# Reading a minibinder's interface with a YjdM domain protein

The starting design is a 67-residue minibinder, modelled with two helices and a short strand against its target, Protein YjdM C-terminal domain-containing protein.

Target sequence: MSEEYVYDEATGEWVPAGEVSAATPASDGMEVRDSVGNLLADGDAVTLIKDLKVKGTSQTLKRGTAIKSIRLTGDPQEIDCRFDGIKGLVLRAEFVKKR

Starting design: SLEIRRLRRIIRILNAKKRIVRRMFRSGLISRRIFRIIMNMLNRQIASTKRQIRVAQGEDVYIAEPQ

Structure prediction before any mutation:
Amino acid sequence: MSEEYVYDEATGEWVPAGEVSAATPASDGMEVRDSVGNLLADGDAVTLIKDLKVKGTSQTLKRGTAIKSIRLTGDPQEIDCRFDGIKGLVLRAEFVKKR
Amino acid sequence: SLEIRRLRRIIRILNAKKRIVRRMFRSGLISRRIFRIIMNMLNRQIASTKRQIRVAQGEDVYIAEPQ
Repeated sequence: MSEEYVYDEATGEWVPAGEVSAATPASDGMEVRDSVGNLLADGDAVTLIKDLKVKGTSQTLKRGTAIKSIRLTGDPQEIDCRFDGIKGLVLRAEFVKKR
Repeated sequence: SLEIRRLRRIIRILNAKKRIVRRMFRSGLISRRIFRIIMNMLNRQIASTKRQIRVAQGEDVYIAEPQ
């Protein structure tokens, strides 16, 4: 019987199924916090606390813009999201506030 | 592609370094403060490298920042 391997995002290596490390902020020591210190997680809703220019476009995201759902990138100071048809929108966590 | 393979190798190396740092912390060789500093640095490098893979795969990545 062949062993099934899965990619463990926490360790960055293939491991046998059932040995996947927990990829939590506490086990990795990585935490992403908003402008006021709230812990952020995948799927959180946030609002912008200042105007942000989308580089390479004419678009500016105004303060107060709501982002319905974020993704963490692994960088402790960064989030990934999509808004208004822009996919792969990356911004620093210090510029948002968790709803 | 050869570039994507190179980038994935860099990520494997960075994750191996994270495993070493975790082991040092659990063994008491480094403080919690030092552990977080090193892990934050490695995590930033991994995130940056993953972004390079996305760009190499043809994805659009947009940076939003204050003017």

The binder's helices face acidic residues. Lys18 and Arg22 in helix 1 form salt bridges with target Asp28. Helix 2 crosses the target's Asp75–Pro76 loop and pairs Arg51 and Arg54 with target Glu78 and Asp80. The binder's strand, Tyr62 to Ala64, makes backbone hydrogen bonds with target Lys55, Gly88 and Val90, and its tail rests by target Leu52 and Phe95.

All structures and binding effects here are computed predictions, not experimental findings. Each trial makes replacements in the template, the best design so far, and is judged against it.

## Helix 2 and the strand's surroundings

Is Asn43→Tyr/Pro66→Leu predicted to help or harm binding? It helps, and both replacements enter the template. Asn43 only grazes the target, whereas Tyr43 lies against target Met30 and Pro76. Leu66 keeps proline's partners, target Lys50, Leu52 and Phe95, and the pose shifts. Better coverage of nonpolar surface is a plausible reason, but neither replacement can take the credit alone.

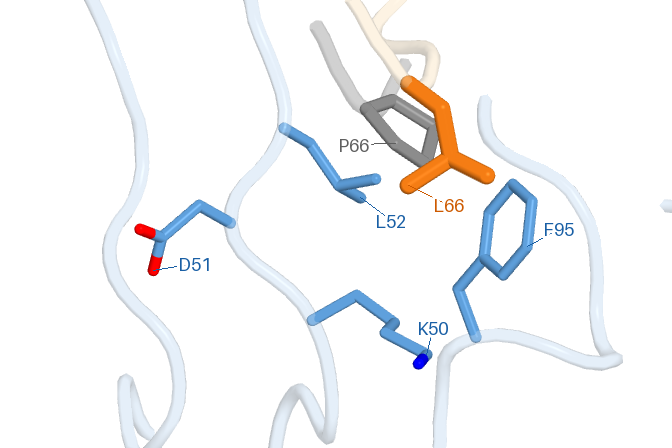
Pro66→Leu, with the old side chain gray, the new one orange, and target Lys50, Leu52 and Phe95 blue. These views use one predicted model apiece and draw its polar contacts as dashes; a bond that most other predictions lack is treated as absent in the text.

Gain, loss or no change from Arg12→His/Ala47→Lys? A large predicted loss, with no reliable placement of the binder. In the template, Arg12 has no lasting target contact, while Ala47 sits against target Thr73 and Asp75. Crowding by the long lysine is the likelier cause, although its charge might seem to suit this acidic loop.

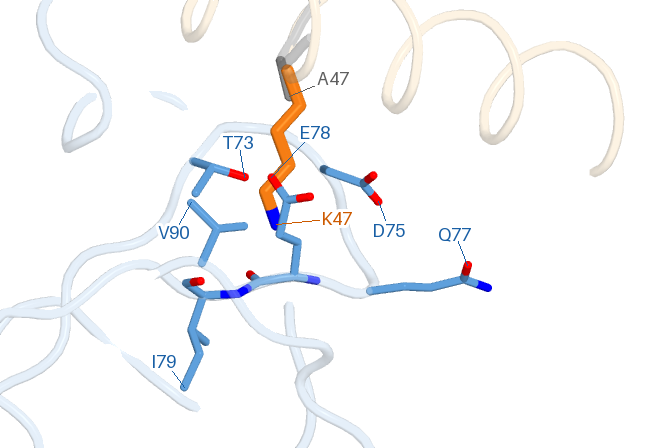
Ala47→Lys, laid onto the template's pose, near target Thr73, Asp75 and Glu78.

Good or bad for binding: Arg19→Tyr/Ala64→Tyr? Very bad, by prediction, and no trustworthy complex emerges. Arg19 has no regular partner, but Ala64 nestles against target Leu52 and Leu89 while its backbone bonds to target Val90. An aromatic ring there may be too bulky to let the strands pair.

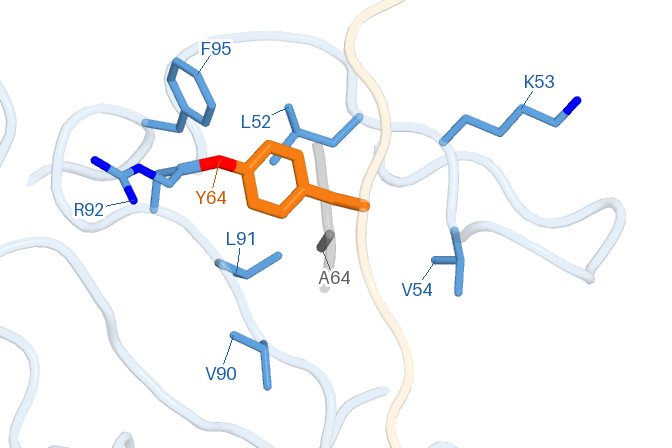
Ala64→Tyr among target Leu52, Val54, Val90 and Leu91.

## Helix 1 and the strand

Is the predicted effect of Arg12→Met on affinity positive, negative, or null? Essentially null, so the template stays. Neither side chain holds a contact with the target, and binder Ala64 slips off target Leu89 at no evident cost. This tolerance at position 12 adds to the suspicion that Lys47 causes the earlier loss.

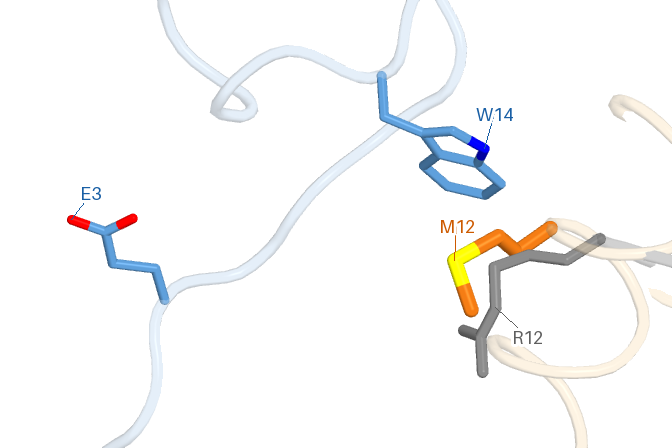
Arg12→Met, shown with target Glu3 and Trp14.

Does Arg8→Tyr/Val61→Thr help or harm? It harms predicted binding. Tyr8 brushes target Tyr7, where arginine has no stable contact. Val61 skims target Gly88 and Val90, and threonine skims only the glycine. Binder Tyr43 even gains a hydrogen bond to the backbone of target Asp28, so the contacts do not explain the decline.

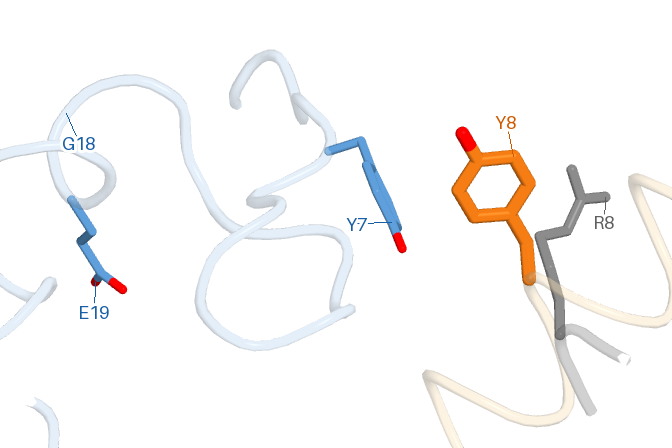
Arg8→Tyr, shown with target Tyr7, Gly18 and Glu19.

Does Arg44→Tyr/Ala64→Leu bring a gain, a loss or no change? A modelled loss. Arg44 forms a salt bridge with target Asp75 and a hydrogen bond with target Gln77, and tyrosine gives up both. Leu64 keeps its backbone bond and additionally reaches target Val54 and Leu91, but the pose shifts and binder Glu65 loses its salt bridge to target Lys55. The lost polar contacts may outweigh the extra packing, or leucine itself may displace the strand.

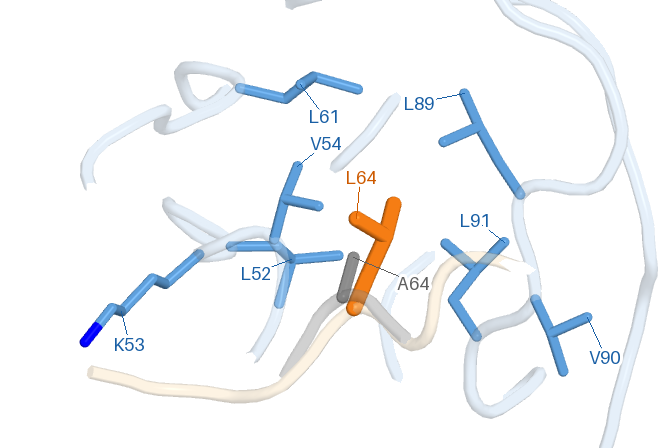
Ala64→Leu among target Leu52, Val54, Leu89 and Leu91.

Is Ile11→Val good or bad for binding? Neither, in the prediction, and Ile11 stays. Isoleucine has no persistent target contact. In a shifted pose, valine meets target Trp14 and binder Lys18 pairs with target Glu9, yet these additions bring no clear benefit.

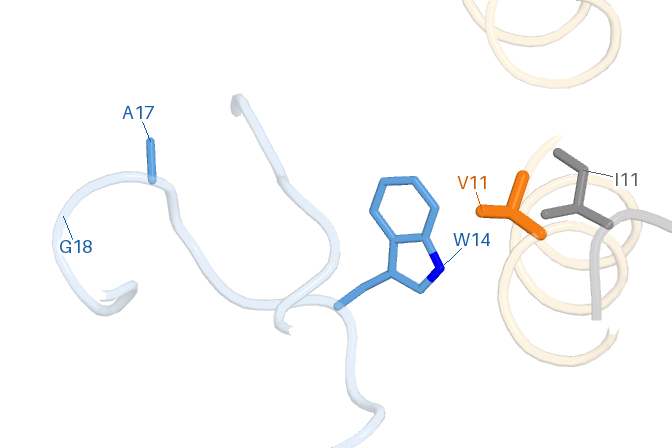
Ile11→Val, shown with target Trp14, Ala17 and Gly18.

## The central loop and the strand edge

Positive, negative or null: what does Ala47→Thr/Ala64→Asn do to affinity? The expected effect is strongly negative, and the binder's position becomes uncertain. The template's alanines fit against target Thr73 and Asp75, and target Leu52 and Leu89, respectively. Branched threonine may crowd the first site, and asparagine brings a polar amide to the greasy second. Either could be responsible.

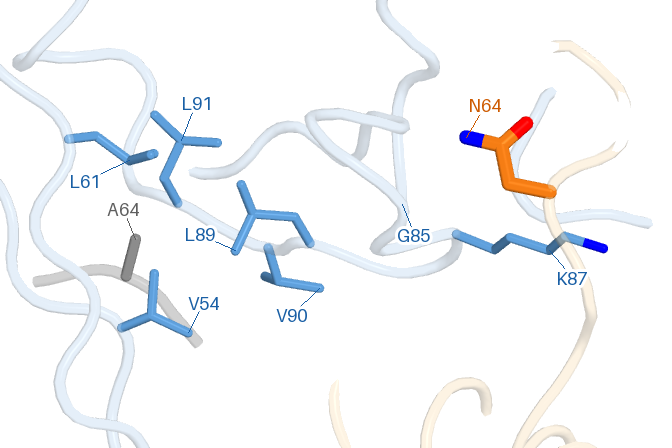
Ala64→Asn, laid onto the template's pose, near target Val54, Leu89 and Leu91.

Does Arg22→Trp/Tyr62→Trp help or harm predicted binding? Neither, really, and neither is kept. Trp62 preserves tyrosine's backbone bonds and its contacts with target Val54, Thr57 and Ile86, adding target Leu89. Trp22 abandons the salt bridge to target Asp28, and the shifted pose also loses those made by binder Arg44, Arg54 and Glu65. Gains and losses may cancel.

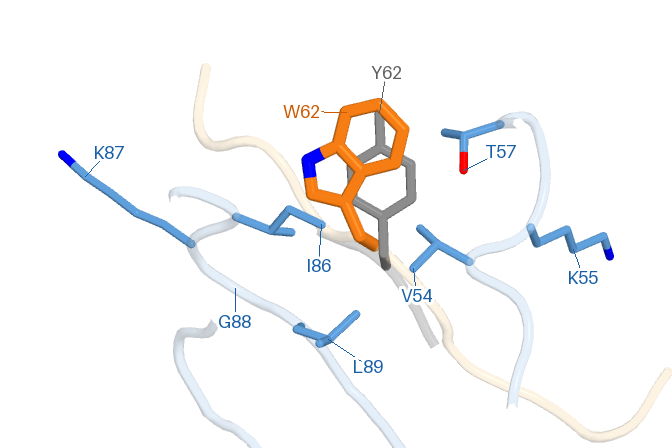
Tyr62→Trp, with the old binder laid onto the new pose, near target Val54, Thr57, Ile86 and Leu89.

Gain, loss or no change from Tyr43→Met/Ala64→Glu? A large computed loss, leaving no dependable pose. The ring lying on target Met30 and Pro76 is removed, and a carboxylate replaces the methyl beside target Leu52 and Leu89. Burying charge among leucines is costly, which makes Glu64 the stronger suspect.

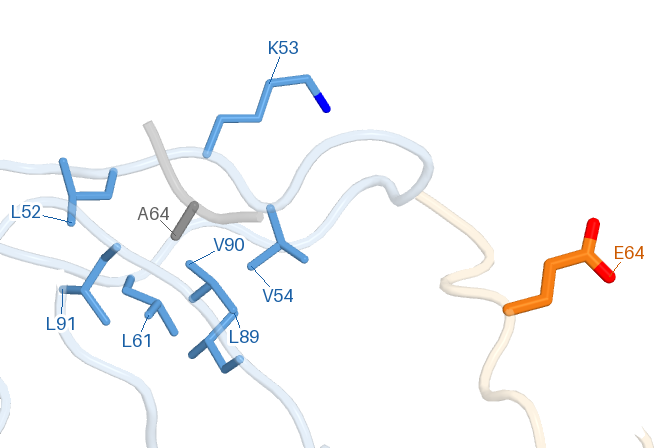
Ala64→Glu, laid onto the template's pose, near target Leu52, Leu89 and Leu91.

Good or bad for binding: Tyr43→Lys/Ile63→Val? Bad, as modelled. Val63 retains the backbone bond to target Lys55. Lys43 hydrogen-bonds to the backbone of target Asp28 but loses tyrosine's hold on target Met30 and Pro76. As the pose shifts, binder Arg44 also loses its salt bridge and hydrogen bond. This suggests that positive charge at position 43 cannot substitute for packing.

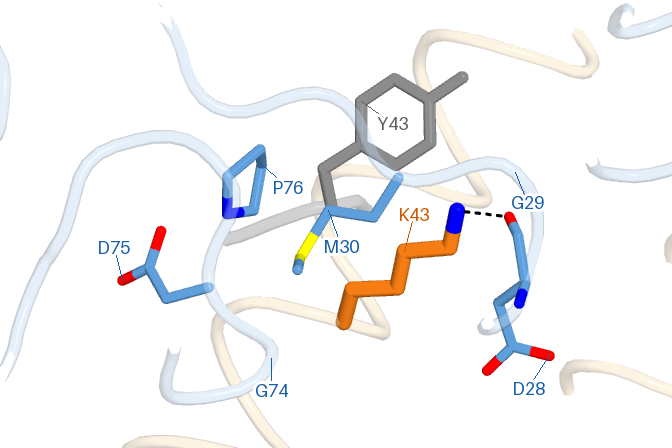
Tyr43→Lys near target Asp28, Met30 and Pro76.

Is the effect of Ala47→Glu on predicted affinity positive, negative, or null? Strongly negative, with no credible bound arrangement. Here position 47 alone is responsible. Alanine fits close against target Thr73 and Asp75, where glutamate probably adds both excess bulk and charge repulsion.

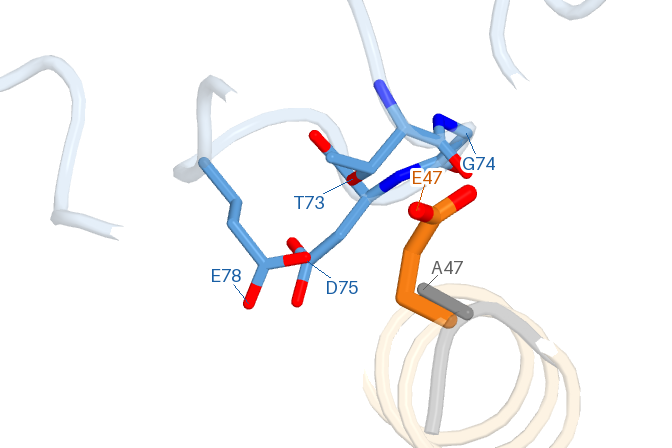
Ala47→Glu, laid onto the template's pose, near target Thr73, Asp75 and Glu78.

Does Arg22→Asn/Ala47→Arg help or harm? It greatly harms predicted binding, and the binder again cannot be placed reliably. Arg22's salt bridge to target Asp28 is removed, but the Trp22 variant loses that too without collapsing. Arg47 is therefore the likelier cause, and with both charges faring badly at this position, size seems to be the issue.

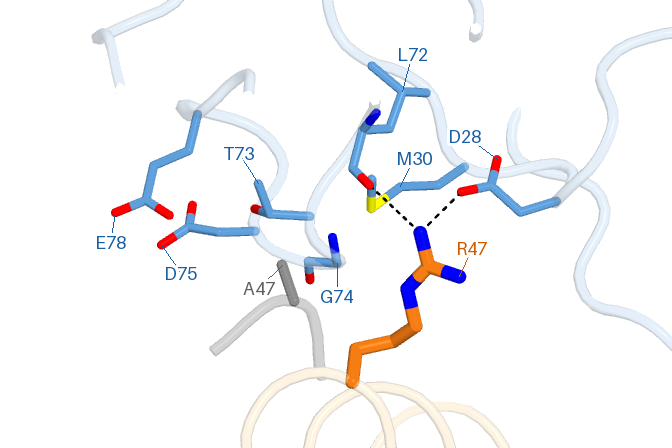
Ala47→Arg near target Thr73, Gly74, Asp75 and Glu78.

## The tail and the face of helix 2

Gain, loss or no change from Glu65→Asp/Gln67→Trp? No real change is predicted, so the template stands. Asp65 keeps the backbone bond to target Lys53 and trades a salt bridge with target Lys55 for one with target Arg92. Gln67 rests on target Lys53, which tryptophan only brushes. The shifted pose adds contacts with target Lys55 but costs binder Arg44 its polar bonds, apparently an even exchange.

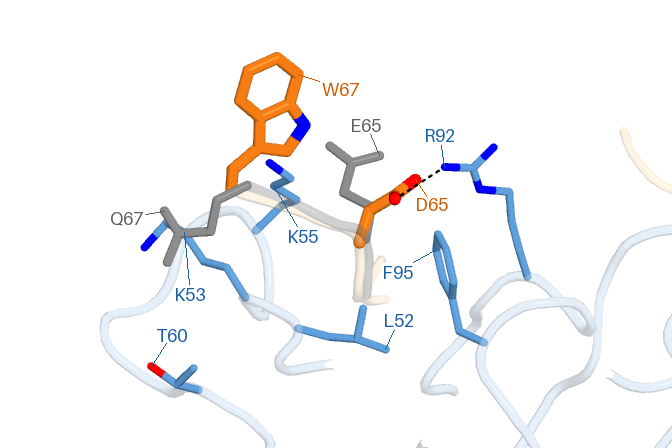
Glu65→Asp/Gln67→Trp near target Lys53, Lys55 and Arg92.

Is Arg44→Lys/Asp60→Pro good or bad for binding? Good, by prediction, and both join the template. Lys44 keeps the bonds to target Asp75 and Gln77, lies against the latter, and avoids arginine's close approach to the positive target Arg92. Pro60, like the aspartate, has little contact, though it may stiffen the loop before the strand. The pose shifts, and binder Arg22 and Tyr43 gain hydrogen bonds to the backbone of target Asp28. Either replacement may supply the benefit.

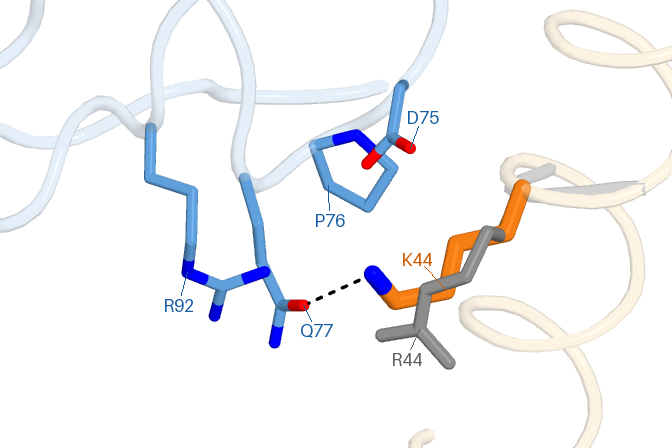
Arg44→Lys, with the old binder laid onto the new pose, near target Asp75, Gln77 and Arg92.

Positive, negative or null for Ala47→Asn/Leu66→Phe? Strongly negative for computed affinity, with no convincing pose. In this template Ala47 touches target Gly74 and Asp75, and Leu66 lies on target Lys50, Leu52 and Phe95. Crowding at position 47 would match the earlier trials, so phenylalanine's own effect remains unknown.

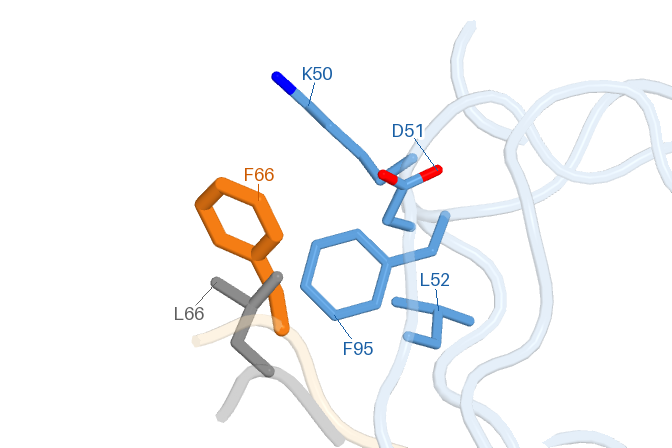
Leu66→Phe near target Lys50, Leu52 and Phe95.

Does Tyr43→Arg help or harm? It helps predicted binding and is carried forward. Arginine preserves tyrosine's contacts with target Met30 and Pro76 and its hydrogen bond to the backbone of target Asp28, then adds a salt bridge to that aspartate. It appears to supply charge and packing together, whereas the lysine variant loses the packing.

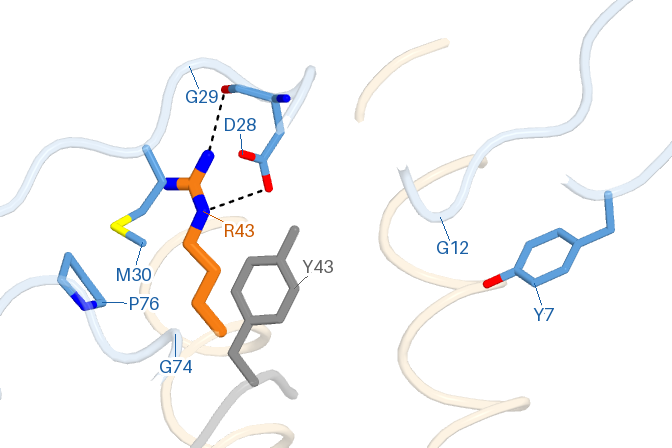
Tyr43→Arg near target Asp28, Met30 and Pro76.

## The whole interface

The best design overall carries Asn43→Arg/Arg44→Lys/Asp60→Pro/Pro66→Leu. It is predicted to bind far better than the start, with a confidently modelled interface.

Final sequence: SLEIRRLRRIIRILNAKKRIVRRMFRSGLISRRIFRIIMNMLRKQIASTKRQIRVAQGEPVYIAELQ

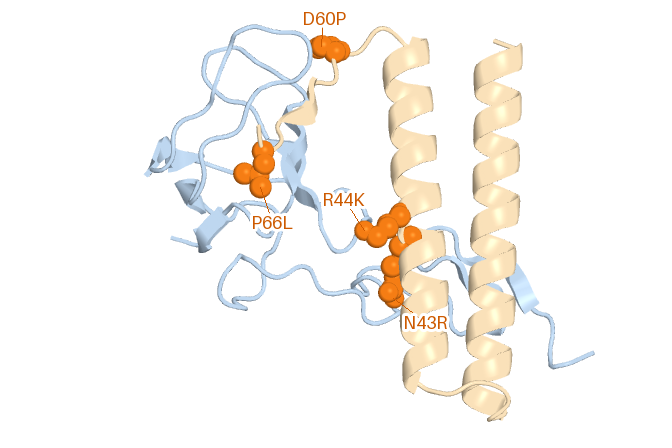
The final complex, with the target pale blue, the binder pale orange, and side chains that differ from the start as orange spheres.

The predictions favor positive side chains facing the target's acids: binder Lys18, Arg22 and Arg43 at target Asp28, binder Lys44 at target Asp75, and binder Arg51 and Arg54 at target Glu78 and Asp80. Of the residues tried at position 43, arginine does best, probably because it also covers target Met30 and Pro76.

They also favor keeping the backbone pairing along binder positions 62 to 65, with an aromatic residue at 62 and alanine at 64. Pro60 and the nonpolar Leu66 are worth retaining, although each improves the design only as part of a pair. The replacements tried at 8, 11 and 12 bring no gain.

Above all, the predictions argue against enlarging binder Ala47 or Ala64. Every variant that does so fares worse, although only Ala47→Glu is tested alone. Where the binder lies this close to the target, a methyl group appears to fit best.